The target is a peptidoglycan binding domain-containing protein from Enterobacteriaceae.

Target sequence: AVAAKMLQRWLNVFNQKGMLYPDMDTDGCIGPRTINALRVFLEKRGKDGELVMLTALNCTQGERYLALAEKREANESFVYGWVKERVGV

Starting binder sequence: NNNYYAENMRLYQKIFHDIATEPGVSEAEQRRLEELLLGLMPTERARRIFRAYAQRVYDEIEAAQ

Backbone model:
Amino acid sequence: AVAAKMLQRWLNVFNQKGMLYPDMDTDGCIGPRTINALRVFLEKRGKDGELVMLTALNCTQGERYLALAEKREANESFVYGWVKERVGV
Amino acid sequence: NNNYYAENMRLYQKIFHDIATEPGVSEAEQRRLEELLLGLMPTERARRIFRAYAQRVYDEIEAAQ
């Protein structure tokens, strides 16, 4: 549900104050409303939209891994490797 | 332009992978997500590419259990 909520949060942020599509509940349940928002986002933002969303999702996931590692709830070697892979890909 | 579906394949694959591999996500939820994302793909070639990717993710999940 966390990754699904990350997607919903970014789609809300990028909806141009509701002009492209309405804010949705960030409930982590991916259904037709979320898929429609994603379709509209990509249609309106063009090729830059894919890159921006990919980057945004990595940013949010990176913050999550940082927080988990700070609480000692994630293996630091795993987090290091995850961050390194994002640079190398 | 028909190339727009190719421009988005990386994003669809990332969305699927990140959500489907999360602990506690059921097989039914994974299959539903796959179906919903396939609906964004206008060509059978794109759908075939995505299905192959989804299968690799399912294999990864199985191997981790």

All structures and outcomes described here are computational predictions and have not been tested experimentally.

## Candidate 1: E22F

When introduced into the starting binder, E22F is predicted to impair binding. Binder Glu22 lies in a loop and forms hydrogen bonds to the backbone of target Ala1, Val2 and Ala3, where a helix begins. A phenylalanine side chain cannot make these bonds, and the binder adopts a different pose, with the ring against target Gly31, Pro32 and Ile35. The starting binder remains the parent sequence, the best design so far and the basis of the next candidate.

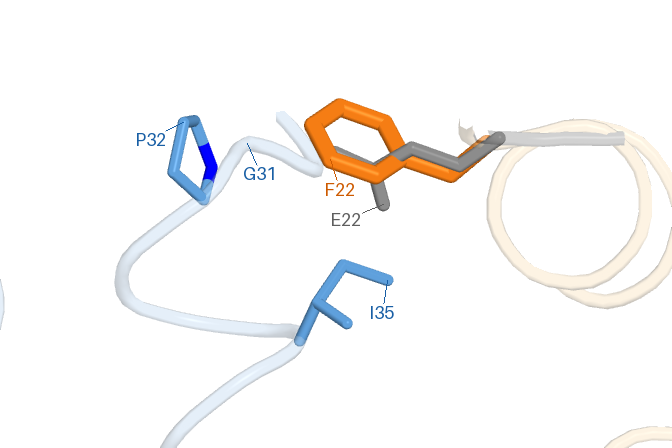
E22F with target Gly31, Pro32 and Ile35, the old binder overlaid on the new pose (old side chain gray, new side chain orange, target residues blue). Each close-up shows one of several predicted models, with close polar atoms joined by dashes; the text goes by what most predictions agree on, which may be fewer bonds.

## Candidate 2: L40G

L40G reads as a loss for predicted binding. Leu40, in the binder's second helix, rests against target Ile35, Leu38 and Arg39, whereas the glycine variant cannot be placed reliably on the target. Glycine removes the nonpolar side chain and tends to loosen helices, and either effect could contribute. Leu40 is retained.

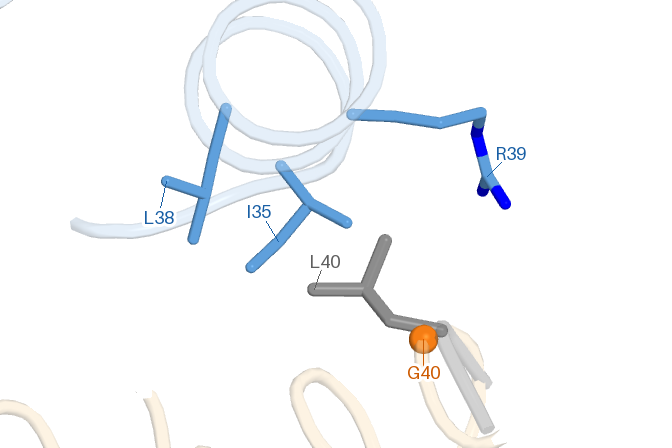
L40G superimposed on the parent pose, with target Ile35, Leu38 and Arg39.

## Candidate 3: R32T

Predicted affinity for the target improves after R32T. Arg32, in the binder's second helix, only grazes target Ile30, Gly31 and Pro32, and threonine makes no persistent contact, so the contacts do not explain the gain. A long, charged side chain may simply be a burden beside this uncharged patch. R32T enters the parent sequence.

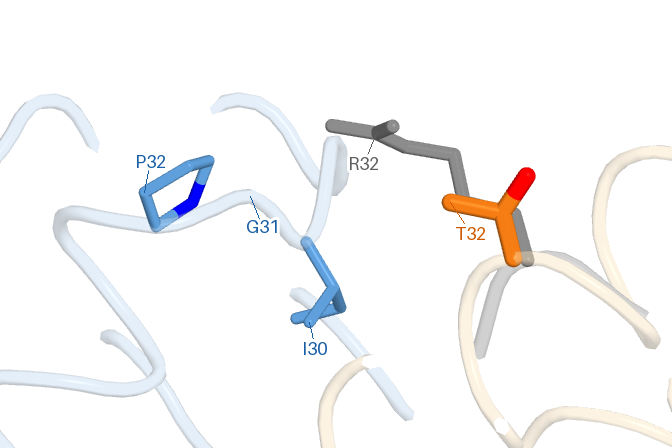
R32T beside target Ile30, Gly31 and Pro32.

## Candidate 4: N8Y

In this binder, N8Y is predicted to improve binding. Asn8, in the loop preceding the binder's first helix, contacts only target Leu42. Tyrosine keeps that contact and extends to target Gly46, Lys47 and Glu50. Its broad ring probably suits a surface formed by a leucine, a glycine and the aliphatic portions of charged side chains. The parent sequence now carries N8Y/R32T.

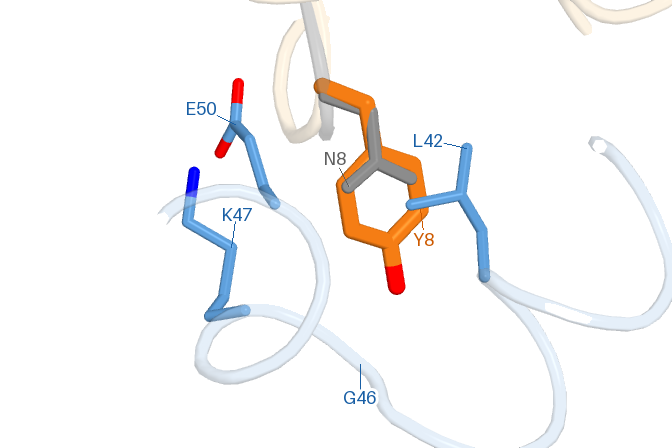
N8Y with target Leu42, Gly46, Lys47 and Glu50.

## Candidate 5: E22Q

E22Q amounts to a large loss for predicted binding. In the parent sequence, Glu22 lies against target Ala1, Val2 and Ala3 and bonds to their backbone; with glutamine, no dependable binding mode emerges. Glutamine is similar in size and can still form hydrogen bonds, which suggests that the negative charge matters. A carboxylate is a good partner for the exposed NH groups and partial positive charge at the start of a helix. The mutation is discarded.

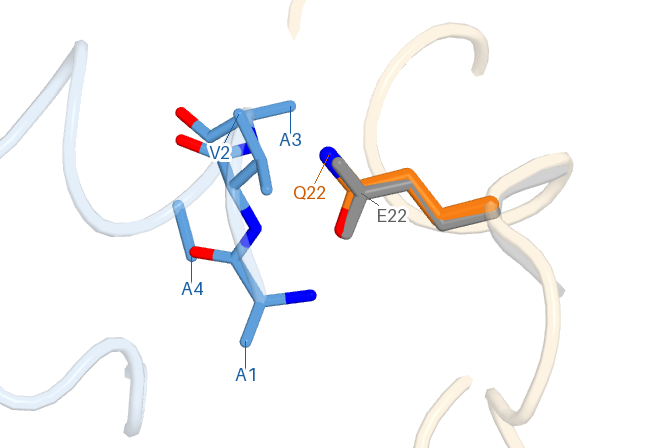
E22Q overlaid on the parent pose, with target Ala1, Val2, Ala3 and Ala4.

## Candidate 6: Y8I

Computed affinity falls sharply after Y8I. Binder Tyr8 spans target Leu42, Gly46, Lys47 and Glu50, while the placement of the isoleucine variant is uncertain. Hydrophobicity alone appears insufficient here, perhaps because a short, branched side chain cannot cover the same area as a flat ring. Tyr8 stays in the parent sequence.

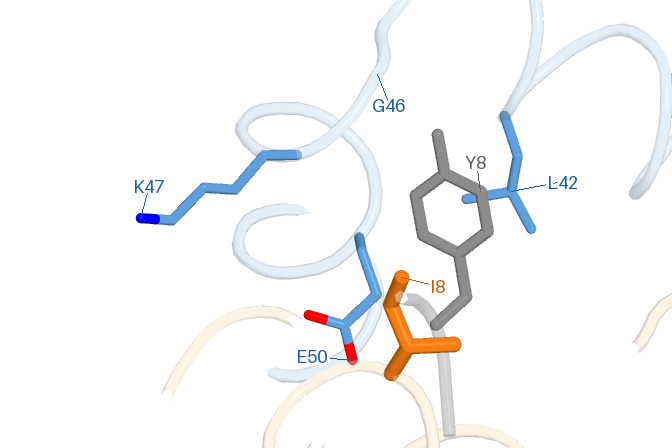
Y8I near target Leu42, Gly46, Lys47 and Glu50.

## Candidate 7: I19L

When introduced into the parent sequence, I19L has essentially no effect on predicted binding. Ile19, in the binder's first helix, meets target Ala3, Ala4 and Ile30, and leucine reaches the same residues. This nonpolar patch seems to accept either branching pattern at the same side-chain volume. The parent sequence keeps Ile19.

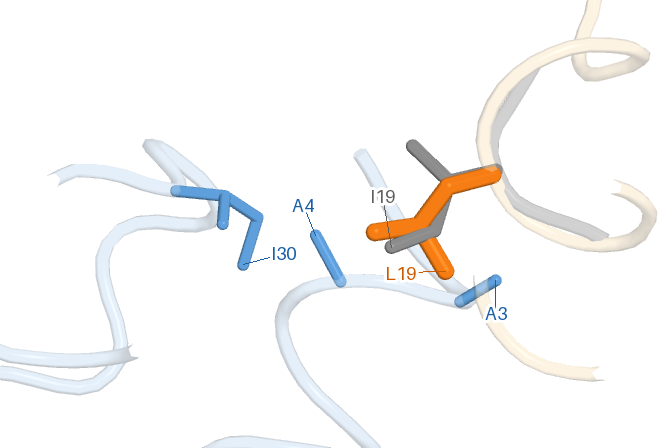
I19L with target Ala3, Ala4 and Ile30.

## Candidate 8: L36I

L36I represents a major loss for modelled binding. Leu36, in the binder's second helix, contacts target Ile30, Gly31 and Ile35, of which isoleucine retains only Ile35. The pose shifts, and binder Leu40 also loses its contact with target Leu38. Branching next to the backbone may keep the side chain from reaching the target loop at Ile30 and Gly31, altering how the helix sits. The mutation is not carried forward.

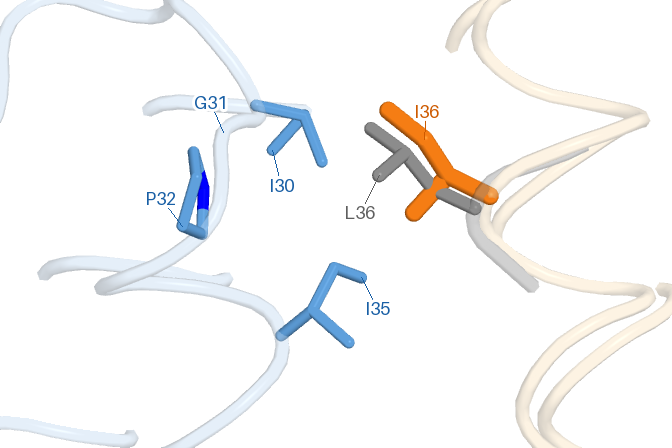
L36I with target Ile30, Gly31, Pro32 and Ile35.

## Candidate 9: E22I

Expected affinity is greatly reduced after E22I. The isoleucine side chain has no acceptor to replace the hydrogen bonds from binder Glu22 to the backbone of target Ala1, Val2 and Ala3, and the variant has no well-defined position on the target. Covering those polar groups with hydrocarbon would probably deprive them of water without supplying a partner. Glu22 is retained.

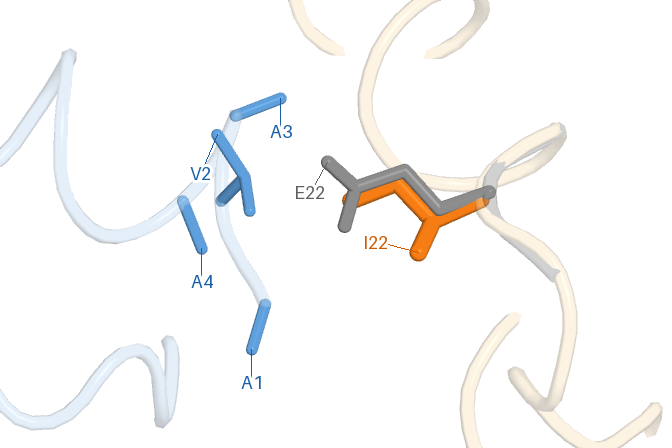
E22I superimposed on the parent pose, with target Ala1, Val2, Ala3 and Ala4.

## Candidate 10: I15A

In this binder, I15A is predicted to impair binding severely. Ile15, in the binder's first helix, sits against target Leu7, and truncation to alanine leaves no reliably modelled complex. Because alanine favors helices, the likelier cause is a loss of nonpolar bulk, at the interface or within the binder itself. The parent sequence is unchanged.

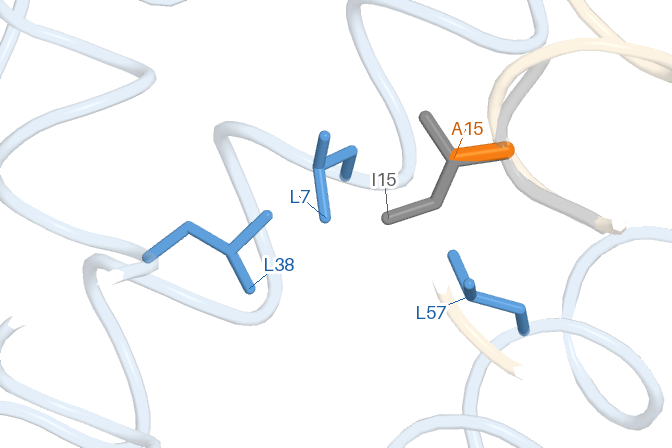
I15A overlaid on the parent pose, with target Leu7, Leu38 and Leu57.

## Candidate 11: E22L

E22L reads as a large loss for predicted binding. Leucine is roughly as large as binder Glu22, but its side chain cannot bond to the backbone of target Ala1, Val2 and Ala3, and no convincing pose results. Since leucine fares like isoleucine, the missing carboxylate is a more plausible cause than the position of the branch. The mutation is dropped.

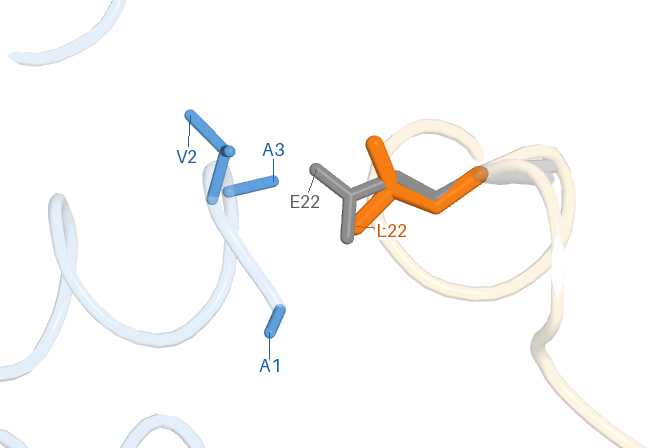
E22L placed on the parent pose, with target Ala1, Val2 and Ala3.

## Candidate 12: E22W

Predicted affinity drops steeply after E22W. The backbone hydrogen bonds that binder Glu22 makes with target Ala1, Val2 and Ala3 give way to a poorly defined complex. Tryptophan offers a large surface and a hydrogen-bond donor, but neither seems to substitute for a charged acceptor at the start of this helix. The parent sequence keeps Glu22.

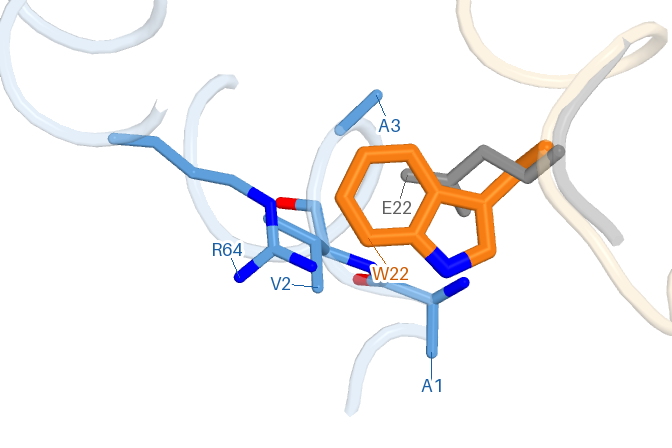
E22W superimposed on the parent pose, with target Ala1, Val2, Ala3 and Arg64.

## Candidate 13: Y8M

When introduced into the parent sequence, Y8M strongly impairs modelled binding. Methionine at binder position 8 retains the contact with target Glu50 but loses those with Leu42, Gly46 and Lys47, and the pose shifts. Together with Y8I, this suggests that the site prefers the breadth of tyrosine to an aliphatic chain, although the roles of the ring and its hydroxyl are not separated. Tyr8 is retained.

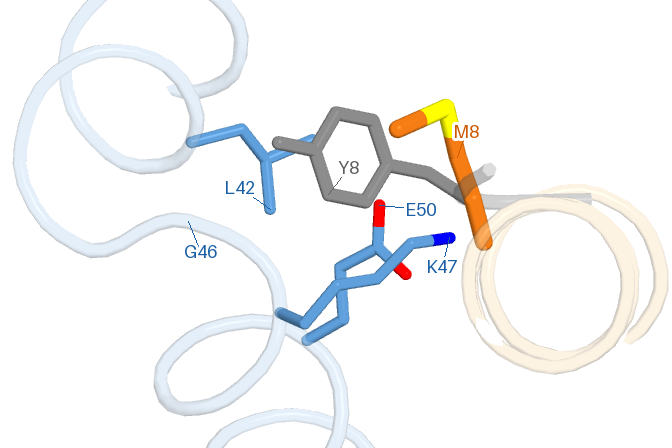
Y8M with target Leu42, Gly46, Lys47 and Glu50.

## Candidate 14: E22M

E22M amounts to a heavy loss for computed binding. Methionine is long and flexible enough to follow the path of binder Glu22, but its neutral sulfur is a weak acceptor for the backbone of target Ala1, Val2 and Ala3. The variant cannot be positioned with confidence, consistent with a need for charge as well as reach. The mutation is not adopted.

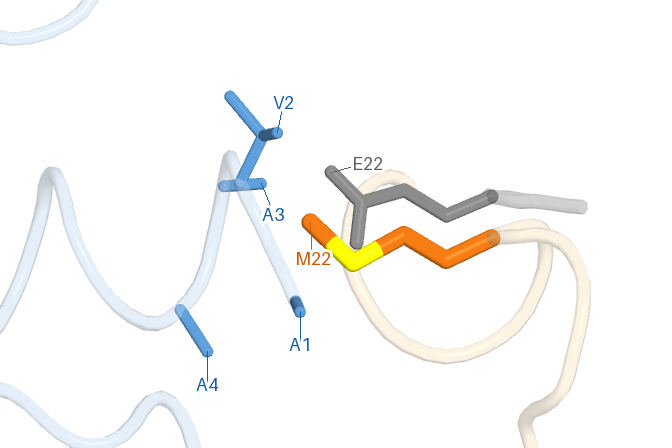
E22M near target Ala1, Val2, Ala3 and Ala4.

## Candidate 15: E22F

Expected affinity is much lower after E22F, here made in the N8Y/R32T background. The mutation again removes the binder carboxylate that bonds to target Ala1, Val2 and Ala3. In candidate 1 the ring finds another site in a different pose, whereas here no reliable arrangement appears. The gains at binder positions 8 and 32 apparently do not make Glu22 dispensable, and it stays.

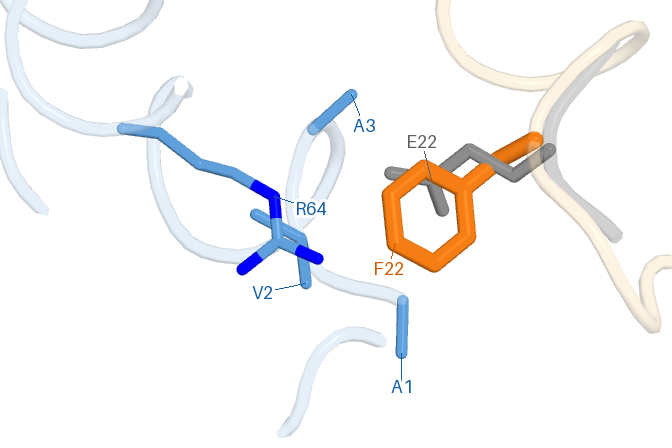
E22F overlaid on the parent pose, with target Ala1, Val2, Ala3 and Arg64.

## Candidate 16: L37E

In this binder, L37E is predicted to weaken binding greatly. Leu37, in the binder's second helix, makes only marginal contact with target Ile35 and Leu38, yet the glutamate variant lacks a credible pose. Such light contacts do not account for the size of the effect. The mutation may place a charge in nonpolar surroundings or disturb the packing of the binder's own helices. Leu37 is retained.

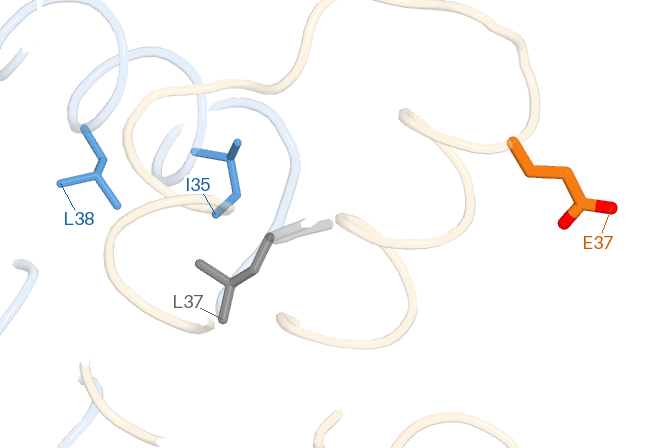
L37E placed on the parent pose, with target Ile35 and Leu38.

## Candidate 17: L36Q

L36Q represents a gain for predicted binding. Glutamine at binder position 36 gives up the contact with target Gly31, keeps those with Ile30 and Ile35, and adds a hydrogen bond to the Ile30 backbone. Binder Ile15 also regains a contact with target Leu38 that is present in the starting design. Like leucine and unlike isoleucine, glutamine is unbranched at the β-carbon, which probably lets it reach the target loop, where its amide can satisfy a backbone group. L36Q enters the parent sequence.

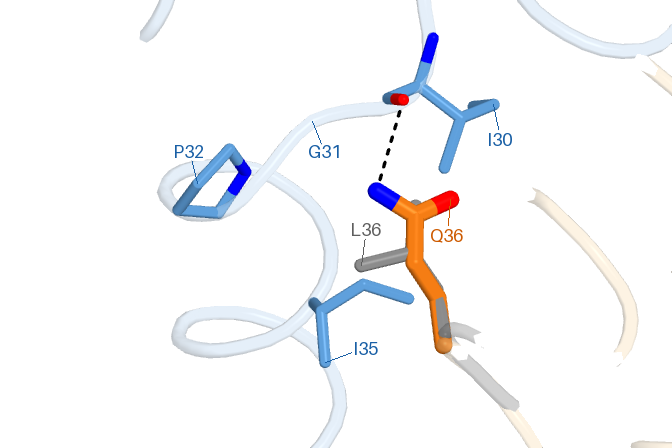
L36Q with target Ile30, Gly31, Pro32 and Ile35.

## Candidate 18: A6S

Predicted affinity is about the same after A6S. Position 6 lies in the binder's N-terminal loop, where neither alanine nor serine makes lasting contact with the target, so the added hydroxyl presumably faces solvent. The parent sequence keeps Ala6.

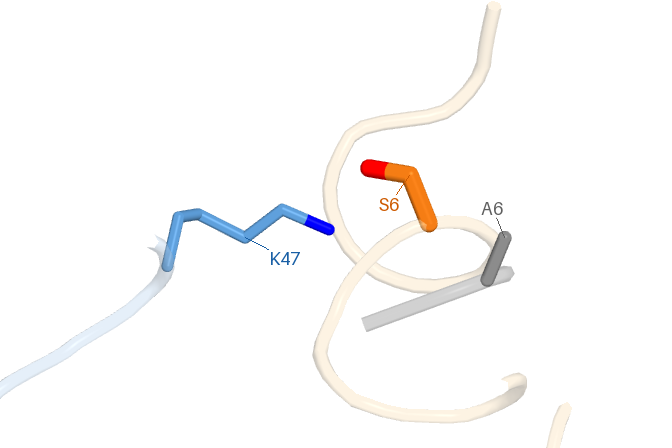
A6S shown with target Lys47.

## Final design and target preferences

The best design overall is N8Y/R32T/L36Q. It is predicted to bind far better than the starting binder, and its interface is modelled with confidence.

Final binder sequence: NNNYYAEYMRLYQKIFHDIATEPGVSEAEQRTLEEQLLGLMPTERARRIFRAYAQRVYDEIEAAQ

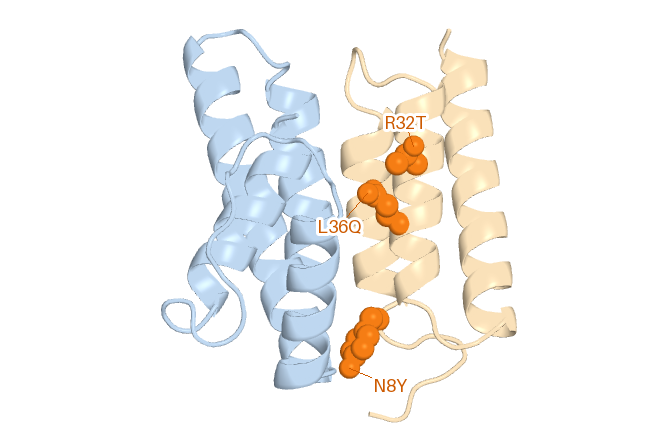
The final complex, with the target in pale blue, the binder in pale orange and the side chains changed by N8Y/R32T/L36Q as orange spheres.

The predictions favor a largely nonpolar interface supported by hydrogen bonds to the target backbone. The best-supported preference is for glutamate at binder position 22, facing target Ala1 to Ala3; every replacement tried, even glutamine, lowers predicted binding. Because the target sequence may be one domain of a longer protein, this chain end could differ in the full-length form. At binder position 36, glutamine is favored over leucine, probably because it both packs and bonds to target Ile30. At binder position 8, tyrosine covers target Leu42, Gly46, Lys47 and Glu50 and is preferred to asparagine, isoleucine and methionine.

The predictions also favor substantial aliphatic side chains on the binder: Ile15 against target Leu7 and Leu38, isoleucine or leucine at position 19 against target Ala3, Ala4 and Ile30, and Leu40 against target Ile35, Leu38 and Arg39. Binder Arg10, Leu11, Tyr12, Lys14 and Leu33 complete the interface, but their preferences are untested. At binder position 32, threonine is preferred to arginine despite making no lasting contact. The binder changes to avoid are removing the charge at 22, truncating 15 or 40, replacing the ring at 8 with an aliphatic chain, placing a β-branched isoleucine at 36, and introducing an acidic residue at 37.